# Mutating a nanobody against a CopY family transcriptional regulator

The target is a CopY family transcriptional regulator from Bacillota.

Target sequence: MLKKTQDYLSKRESQIMSIIYKKVKASVSEVQDELPDKVSYSTVRALLGILVDKGLLLYESVNKKYIYFLATPKENAEKFAIKDLINTFYNDSVEKAVVALLEYDKESLSDDVLDRLMDLINSRKDDQED

Starting nanobody, numbered sequentially along the chain: DVQLVESGGGLVQAGGSLGLSCAASGTDIRLYAVGWYRQAPGKQREMVATSSSDGYTLYADSAKGRFTISRDNAKNTVYLQMNSLKPEDTAVYYCNYVAIVLFGRIDKYWGQGTQVTVSS

In silico complex, binder last:
């Protein structure tokens, strides 16, 4: 049986992860500058190291400084989050989740947006003909 | 169900080499960063190497230059080649991947581990 352990992000760790998601990659200083509170450089560096140890971030050395980025590419992380949302709240029903999204904010779903969504749906059906 | 199965552990003399495998089933490793971790008796589990799905690798300082992580996506398997082994490399080695879930929770999925013992 697969061993599953759970861990949690602290408030500050979650803020840092949000910054990295938005920027795609960032140095210690760039994370520090984006945080809503004053946090020392050494504290930010330590928190980034914790996130690496948790398997959430990687880094590389560019011009003698570490640049941090997602260990799981953003596109894949988004897929996992959507899957978890559908599993948790919609009983694994993609249809129910899509219906819920369409009803969530009807004002943001202009005719142009709906047309683009319809095009995507049709494109998906065409790809499945193979 | 998802499974990770480590293999390749054993007893080896200092200076020797050992290759570890982490075979995955029930999921596709192309979706994840897959890591190797180790835990010696009385110590915390520590990262050894990580391979991202898009080709980046990261090594702990203790592993750099001696260990190589690699992937075979067709076999859904991640490898750790360990060379120039030292007694302090003695540990149970685990592979894992991490899935981020909603609400700040991180689910970590581990294999059962494989023992590596390096004799002096």
């Amino acid at each position: 049986m697969l061993k599953k352990t759970q861990d949690y992000l602290s408030k500050r760790e979650s803020q840092i992860m949000s910054i990295i998601y938005k920027k795609v990659k960032a140095s210690v200083s760039e994370v520090q500058d984006e945080l809503p509170d004053k946090v020392s450089y050494s504290t930010v560096r330590a928190l980034l190291g914790i996130l690496v140890d948790k398997g959430l971030l990687l880094y590389e050395s560019v011009n003698k400084k570490y640049i941090y980025f997602l260990a799981t590419p953003k596109e894949n992380a988004e897929k996992f989050a959507i899957k978890d949302l559908i599993n948790t709240f919609y009983n694994d029903s993609v249809e129910k989740a899509v219906v819920a999204l369409l009803e969530y904010d009807k004002e943001s779903l202009s005719d142009d947006v709906l047309d683009r969504l319809m095009d995507l749906i049709n494109s998906r059906k065409d790809d499945q003909e193979d | 169900d998802v499974q990770l199965v480590e293999s390749g552990g054993g007893l080896v003399q200092a200076g020797g080499s050992l290759g570890l495998s982490c075979a995955a089933s029930g999921t596709d490793i192309r979706l994840y960063a897959v890591g190797w971790y180790r835990q010696a008796p009385g110590k915390q589990r520590e990262m050894v190497a990580t391979s991202s799905s898009d080709g980046y690798t990261l090594y702990a300082d203790s592993a750099k230059g001696r260990f190589t992580i690699s992937r075979d996506n067709a076999k859904n398997t991640v490898y750790l080649q360990m060379n120039s082994l030292k007694p302090e490399d003695t540990a149970v080695y685990y592979c894992n991947y991490v899935a981020i879930v909603l609400f700040g929770r991180i689910d970590k999925y581990w294999g059962q581990g494989t023992q590596v013992t390096v004799s002096s």

All structures and binding effects described here are computed predictions, and none has been measured.

## Round 1: V98T

V98T is predicted to destabilize the complex with the target. Binder V98, at the base of CDR3, lightly brushes target K54, G55, L56 and T72, and threonine keeps all of these but G55. The two side chains are similar in size, so the likely cost is a hydroxyl placed where it finds no hydrogen-bond partner. Binder K108 also loses its salt bridge to target D7. The starting design remains the template, meaning the best design so far, on which each round builds.

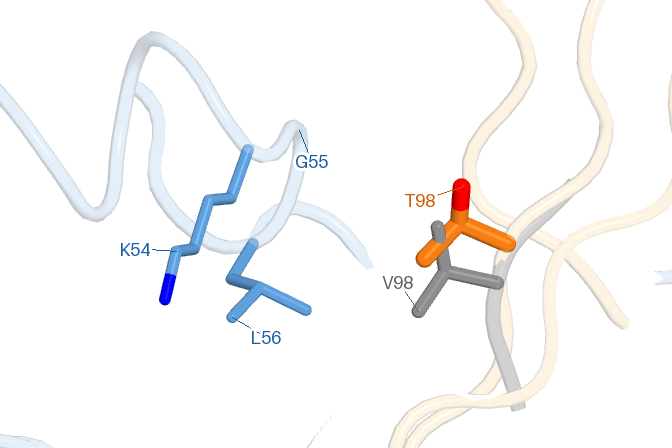
V98T beside target K54, G55 and L56, with the old side chain in gray, the new one in orange and target residues in blue. Dashes in these pictures mark polar contacts in a single prediction; the text follows the consensus of the predictions, so the two can differ.

## Round 2: V101G and I106L

Here V101G and I106L are examined together, and they enhance predicted binding. Binder V101 rests against target D84, which glycine only grazes, and neighbouring binder L102 now packs against target D84, T88 and F89. Glycine may give the loop the freedom to settle there.

At binder position 106, leucine keeps the backbone hydrogen bond to target D7 and trades contact with target L9 for K54. Neither mutation can be credited alone, and both enter the template.

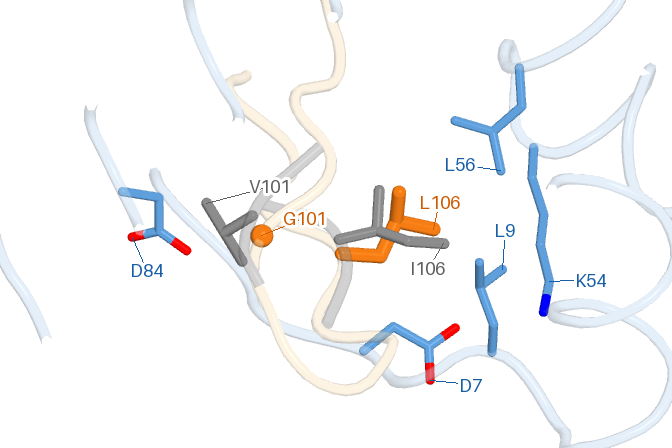
I106L and V101G with target D7, L9, K54, L56 and D84.

## Round 3: S53Y

The predicted effect of S53Y is that binding gets weaker. Binder S53, in CDR2, hardly reaches target P73, whereas tyrosine lies against it. Binder Y56 gains contacts nearby too, but L102 in CDR3 comes away from target T88. Tightening CDR2 may shift CDR3 out of place, though the contacts do not settle this. The template keeps S53.

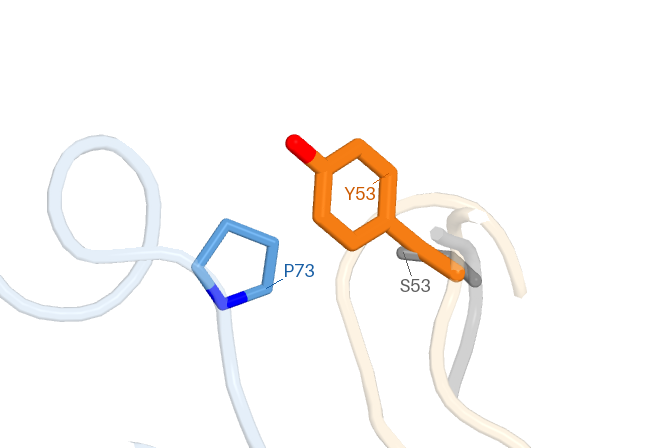
S53Y next to target P73.

## Round 4: S52Y, I100L and R105I

S52Y, I100L and R105I raise a flag for a large predicted affinity loss. In the template, binder S52 sits close to target L58 and A71, and binder I100 rests on target L56. Binder R105 lies along target Q6 and Y8 and forms a salt bridge with target D84.

The mutant cannot be placed reliably on the target, so its contacts are unknown. Isoleucine cannot make that salt bridge, and tyrosine may crowd position 52, but the effects cannot be separated here. The template is unchanged.

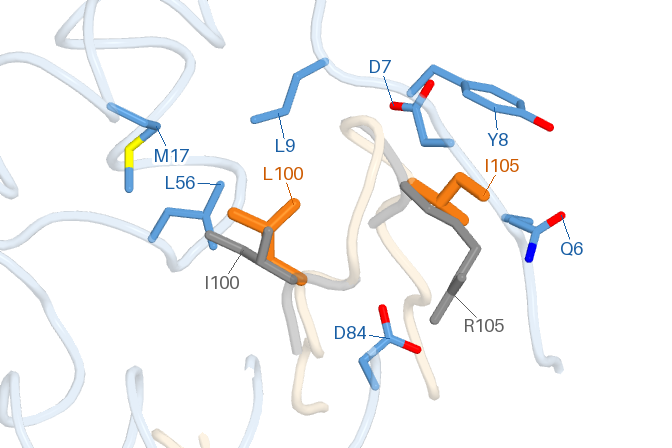
R105I and I100L with target Q6, Y8, L9, M17, L56 and D84.

## Round 5: S52T

S52T destabilizes the modelled complex. In this CDR2 position, serine and threonine both just skim target L58 and A71, so the contacts do not explain the loss. There may be too little room for even a branching methyl group. S52 stays in the template.

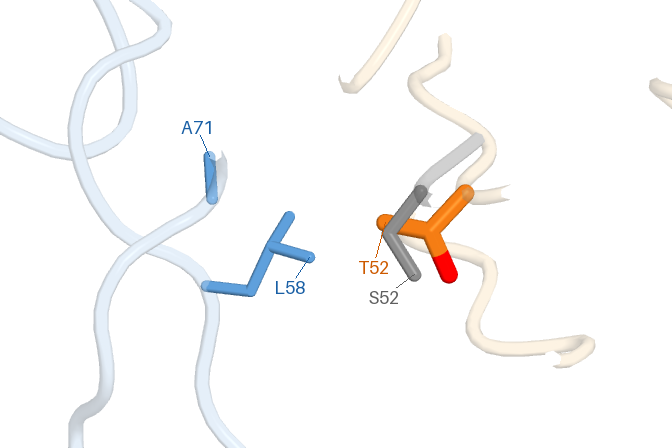
S52T near target L58 and A71.

## Round 6: G101T

This round examines G101T, which diminishes predicted binding. Threonine restores the packing on target D84 that valine had, but binder I100 loses target L56 and binder L102 loses target T88. Threonine and valine both branch at the beta carbon, and with either one the L102 contact to T88 is absent. This suggests that a branched residue here keeps its hydrophobic neighbours from seating fully. The template keeps G101.

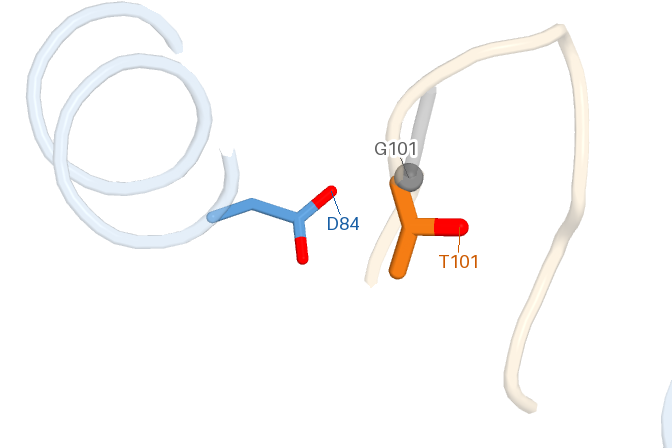
G101T beside target D84.

## Round 7: L106I, D107N and K108S

With L106I, D107N and K108S, binding is expected to stay about the same. Binder I106 contacts target L9 in place of D7, K54 and L56. Binder N107 loses the salt bridge to target K4 but keeps its hydrogen bond to target Q6, and binder S108 loses the salt bridge to target D7.

The backbone hydrogen bonds to target T5 and D7 survive, which suggests that this stretch depends more on backbone pairing than on charge. Gains and losses could also be cancelling, since binder Y56 picks up contacts while binder L102 loses target T88. The template does not change.

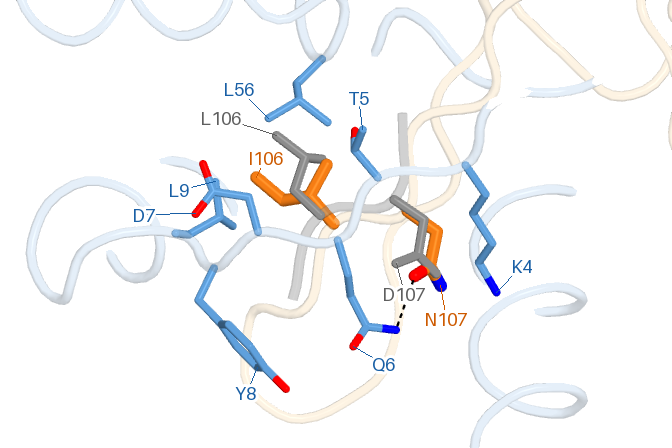
L106I and D107N with target K4, Q6, D7, L9 and L56.

## Round 8: L31E and S52L

The flag on L31E with S52L is a large predicted drop in affinity. In the template, binder L31 in CDR1 makes a backbone hydrogen bond to target N76 and leans on target F80. No dependable bound arrangement emerges for the mutant. A charge beside that aromatic ring and extra bulk at position 52 are both plausible causes, and neither mutation is kept.

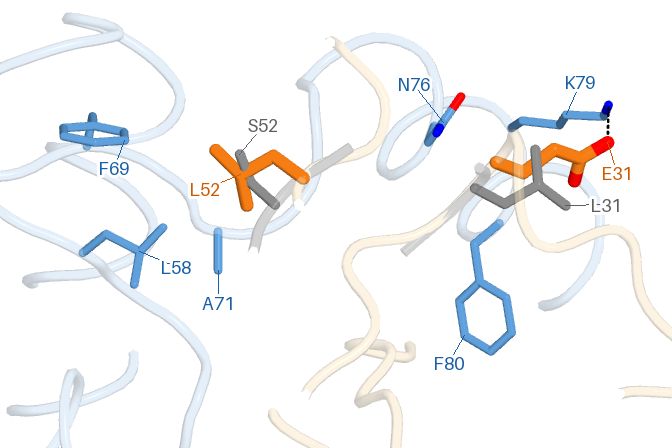
L31E and S52L with target L58, F69, A71, N76, K79 and F80.

## Round 9: I100L

I100L on its own stabilizes the computed complex. Binder I100 packs against target L56, while leucine reaches target L9 and M17. Next door, binder V98 gains contact with target G55 and binder A99 with target F80. Moving the branch one carbon outward apparently fits this hydrophobic patch better.

L100 joins the template. The result also points to S52Y, R105I or the combination as the trouble in round 4.

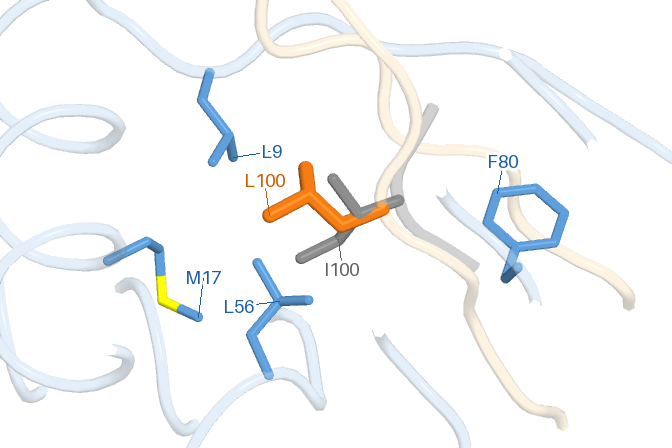
I100L among target L9, M17, L56 and F80.

## Round 10: L106F

Here L106F is examined, and modelled binding is diminished. Phenylalanine keeps leucine's contacts with target D7, K54 and L56 and adds Y8 and L9. However, binder L100 loses target L9, and binder A99 and L102 lose target F80 and F89, respectively. The ring seems to gain its contacts at the expense of the rest of CDR3. The template keeps L106.

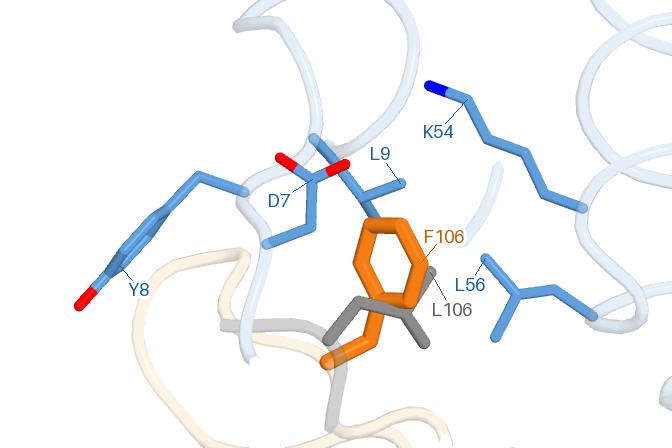
L106F with target D7, Y8, L9, K54 and L56.

## Round 11: R105K, L106Y and D107F

The expected effect of R105K, L106Y and D107F is that binding gets weaker. Binder K105 retains the salt bridge to target D84 and hydrogen-bonds to target T88, but lets go of target Q6. Binder Y106 spreads onto target Y8 and L9, as phenylalanine does. Binder F107 gives up the salt bridge to target K4 and the hydrogen bond to target Q6, packing instead against Q6, F80 and D84.

A ring at 106 is a suspect after round 10, but any of the three could contribute. None is carried forward.

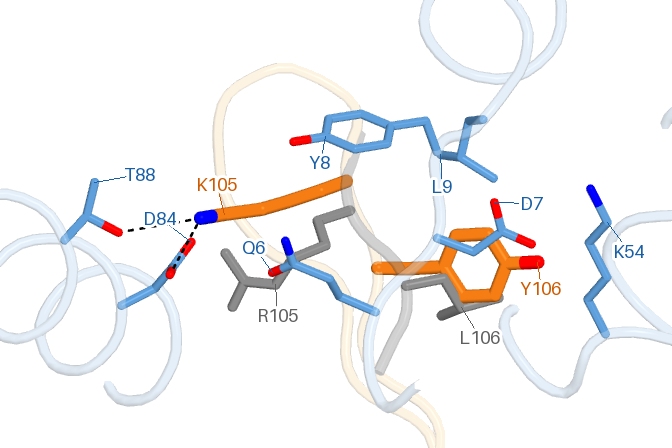
L106Y and R105K with target Q6, D7, Y8, L9, K54, D84 and T88.

## Round 12: L102I, D107N and K108S

L102I, D107N and K108S are flagged for a predicted affinity gain. Binder I102 keeps leucine's backbone hydrogen bond to target D84 and its packing against D84, L85, T88 and F89. Binder N107 and S108 again shed their salt bridges while holding their hydrogen bonds. Elsewhere, binder L100 adds target L56, and binder R105 gains a hydrogen bond to target Y8 and packing on target D84, although binder L106 stops packing against target D7.

D107N and K108S also appear in the neutral round 7, but with a different partner and template, so that comparison does not isolate L102I. All three enter the template.

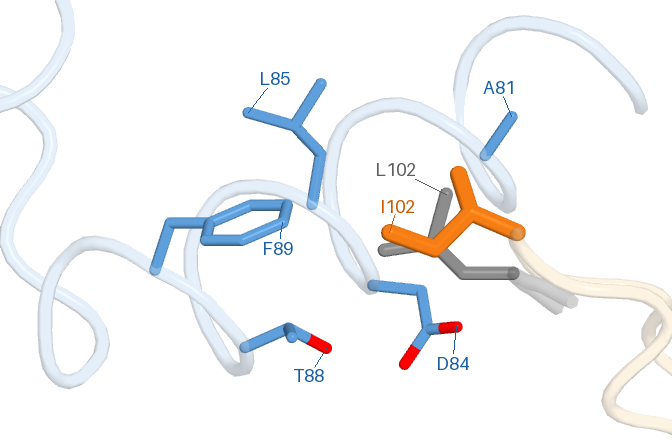
L102I against target A81, D84, L85, T88 and F89.

## Round 13: L31Q and G104Q

L31Q with G104Q is computed to destabilize the complex. Binder Q31 keeps the backbone hydrogen bond to target N76. Binder Q104 keeps its own to target L9 and adds packing on target L9 and S14, but adjacent binder R105 loses its hydrogen bond to target Y8 and its packing on target D84. Replacing glycine may strain the loop, although L31Q could share the blame. The template stays as it is.

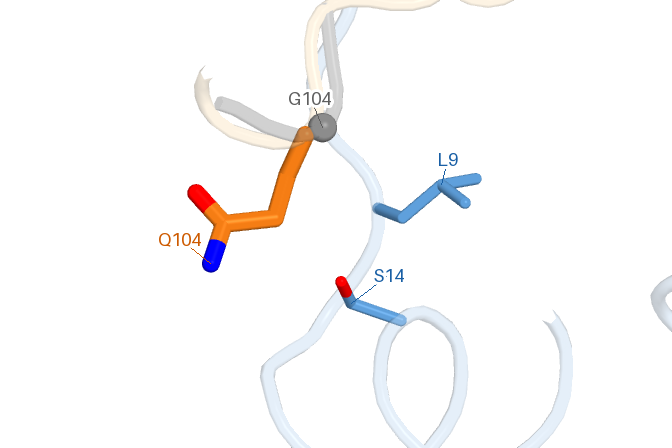
G104Q beside target L9 and S14.

## Round 14: S53G

This round examines S53G, and predicted binding is essentially unaffected. Binder S53 only grazes target P73 and N76, and glycine retains the light touch on P73. The serine side chain appears to contribute little. With no gain, the template keeps S53.

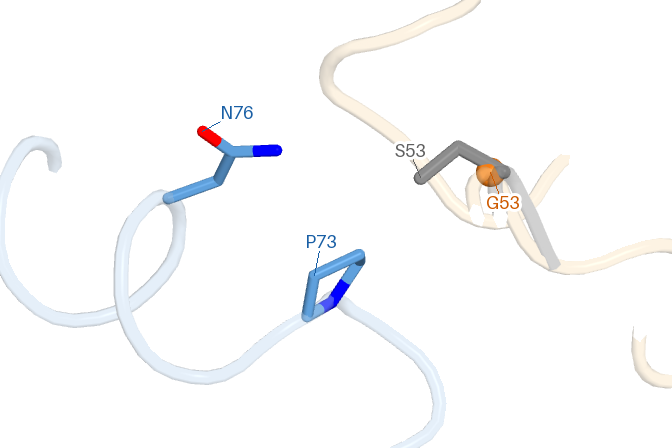
S53G near target P73 and N76.

## Round 15: S52F

The predicted effect of S52F is that binding gets much weaker. Phenylalanine presses against target L58 and A71, which serine merely skims. Meanwhile, binder A33 loses target A71, binder Y37 loses its hydrogen bond to the backbone of target D53, and binder L58 loses target Y59. The ring probably wedges the surfaces apart, which fits the losses in every round that enlarges position 52. S52 stays.

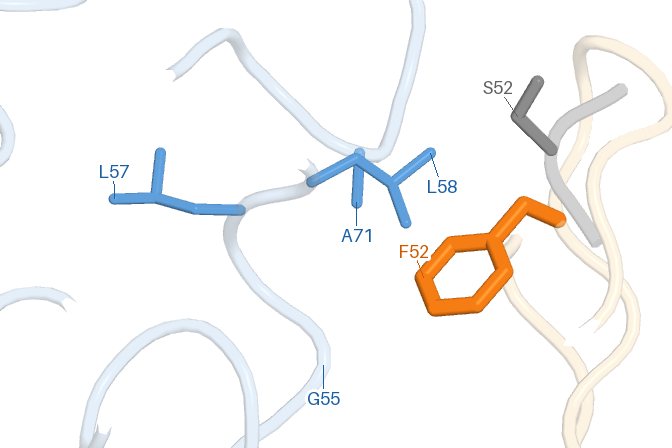
S52F with target G55, L57, L58 and A71.

## The resulting design

The best design is the template from round 12, carrying I100L, V101G, L102I, I106L, D107N and K108S, all in CDR3. It is predicted to bind far better than the start, and its interface is modelled with confidence.

Final sequence: DVQLVESGGGLVQAGGSLGLSCAASGTDIRLYAVGWYRQAPGKQREMVATSSSDGYTLYADSAKGRFTISRDNAKNTVYLQMNSLKPEDTAVYYCNYVALGIFGRLNSYWGQGTQVTVSS

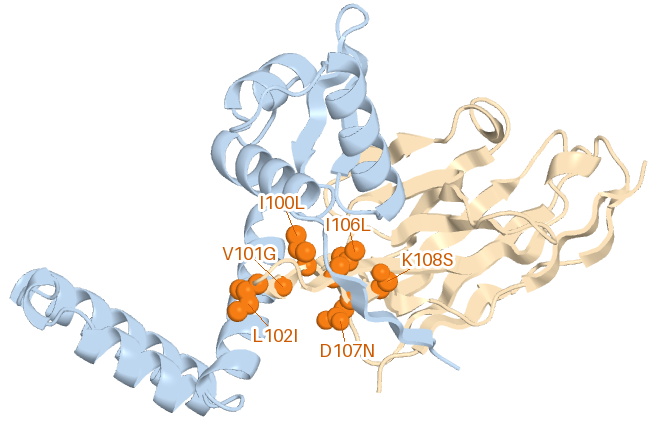
The whole final complex, with the target in pale blue, the binder in pale orange and the side chains that differ from the start as orange spheres.

## What this target wants from a binder

The predictions favor a CDR3 that does two jobs. The first is backbone pairing: binder G104, L106 and S108, along with framework W110, hydrogen-bond to the backbone of target L9, D7, T5 and K3, respectively. Neutral polar residues serve at binder 107 and 108, where salt bridges appear dispensable.

The second is aliphatic packing. The favored design has leucine at 100 against target L9, M17 and L56, isoleucine at 102 against the target helix from D84 to F89, and leucine at 106 against target L9, K54 and L56. Glycines at 101 and 104 probably let the loop seat these groups, while arginine at 105 pairs with target D84.

Outside CDR3, the predictions favor serine at 52 and a small residue at 53, and they give no reason to replace L31. They argue most strongly against bulk at 52, and also against aromatic rings at 53 or 106 and threonine at 98 or 101. On this target, a larger side chain often gains contacts of its own while other residues lose theirs, and predicted binding falls.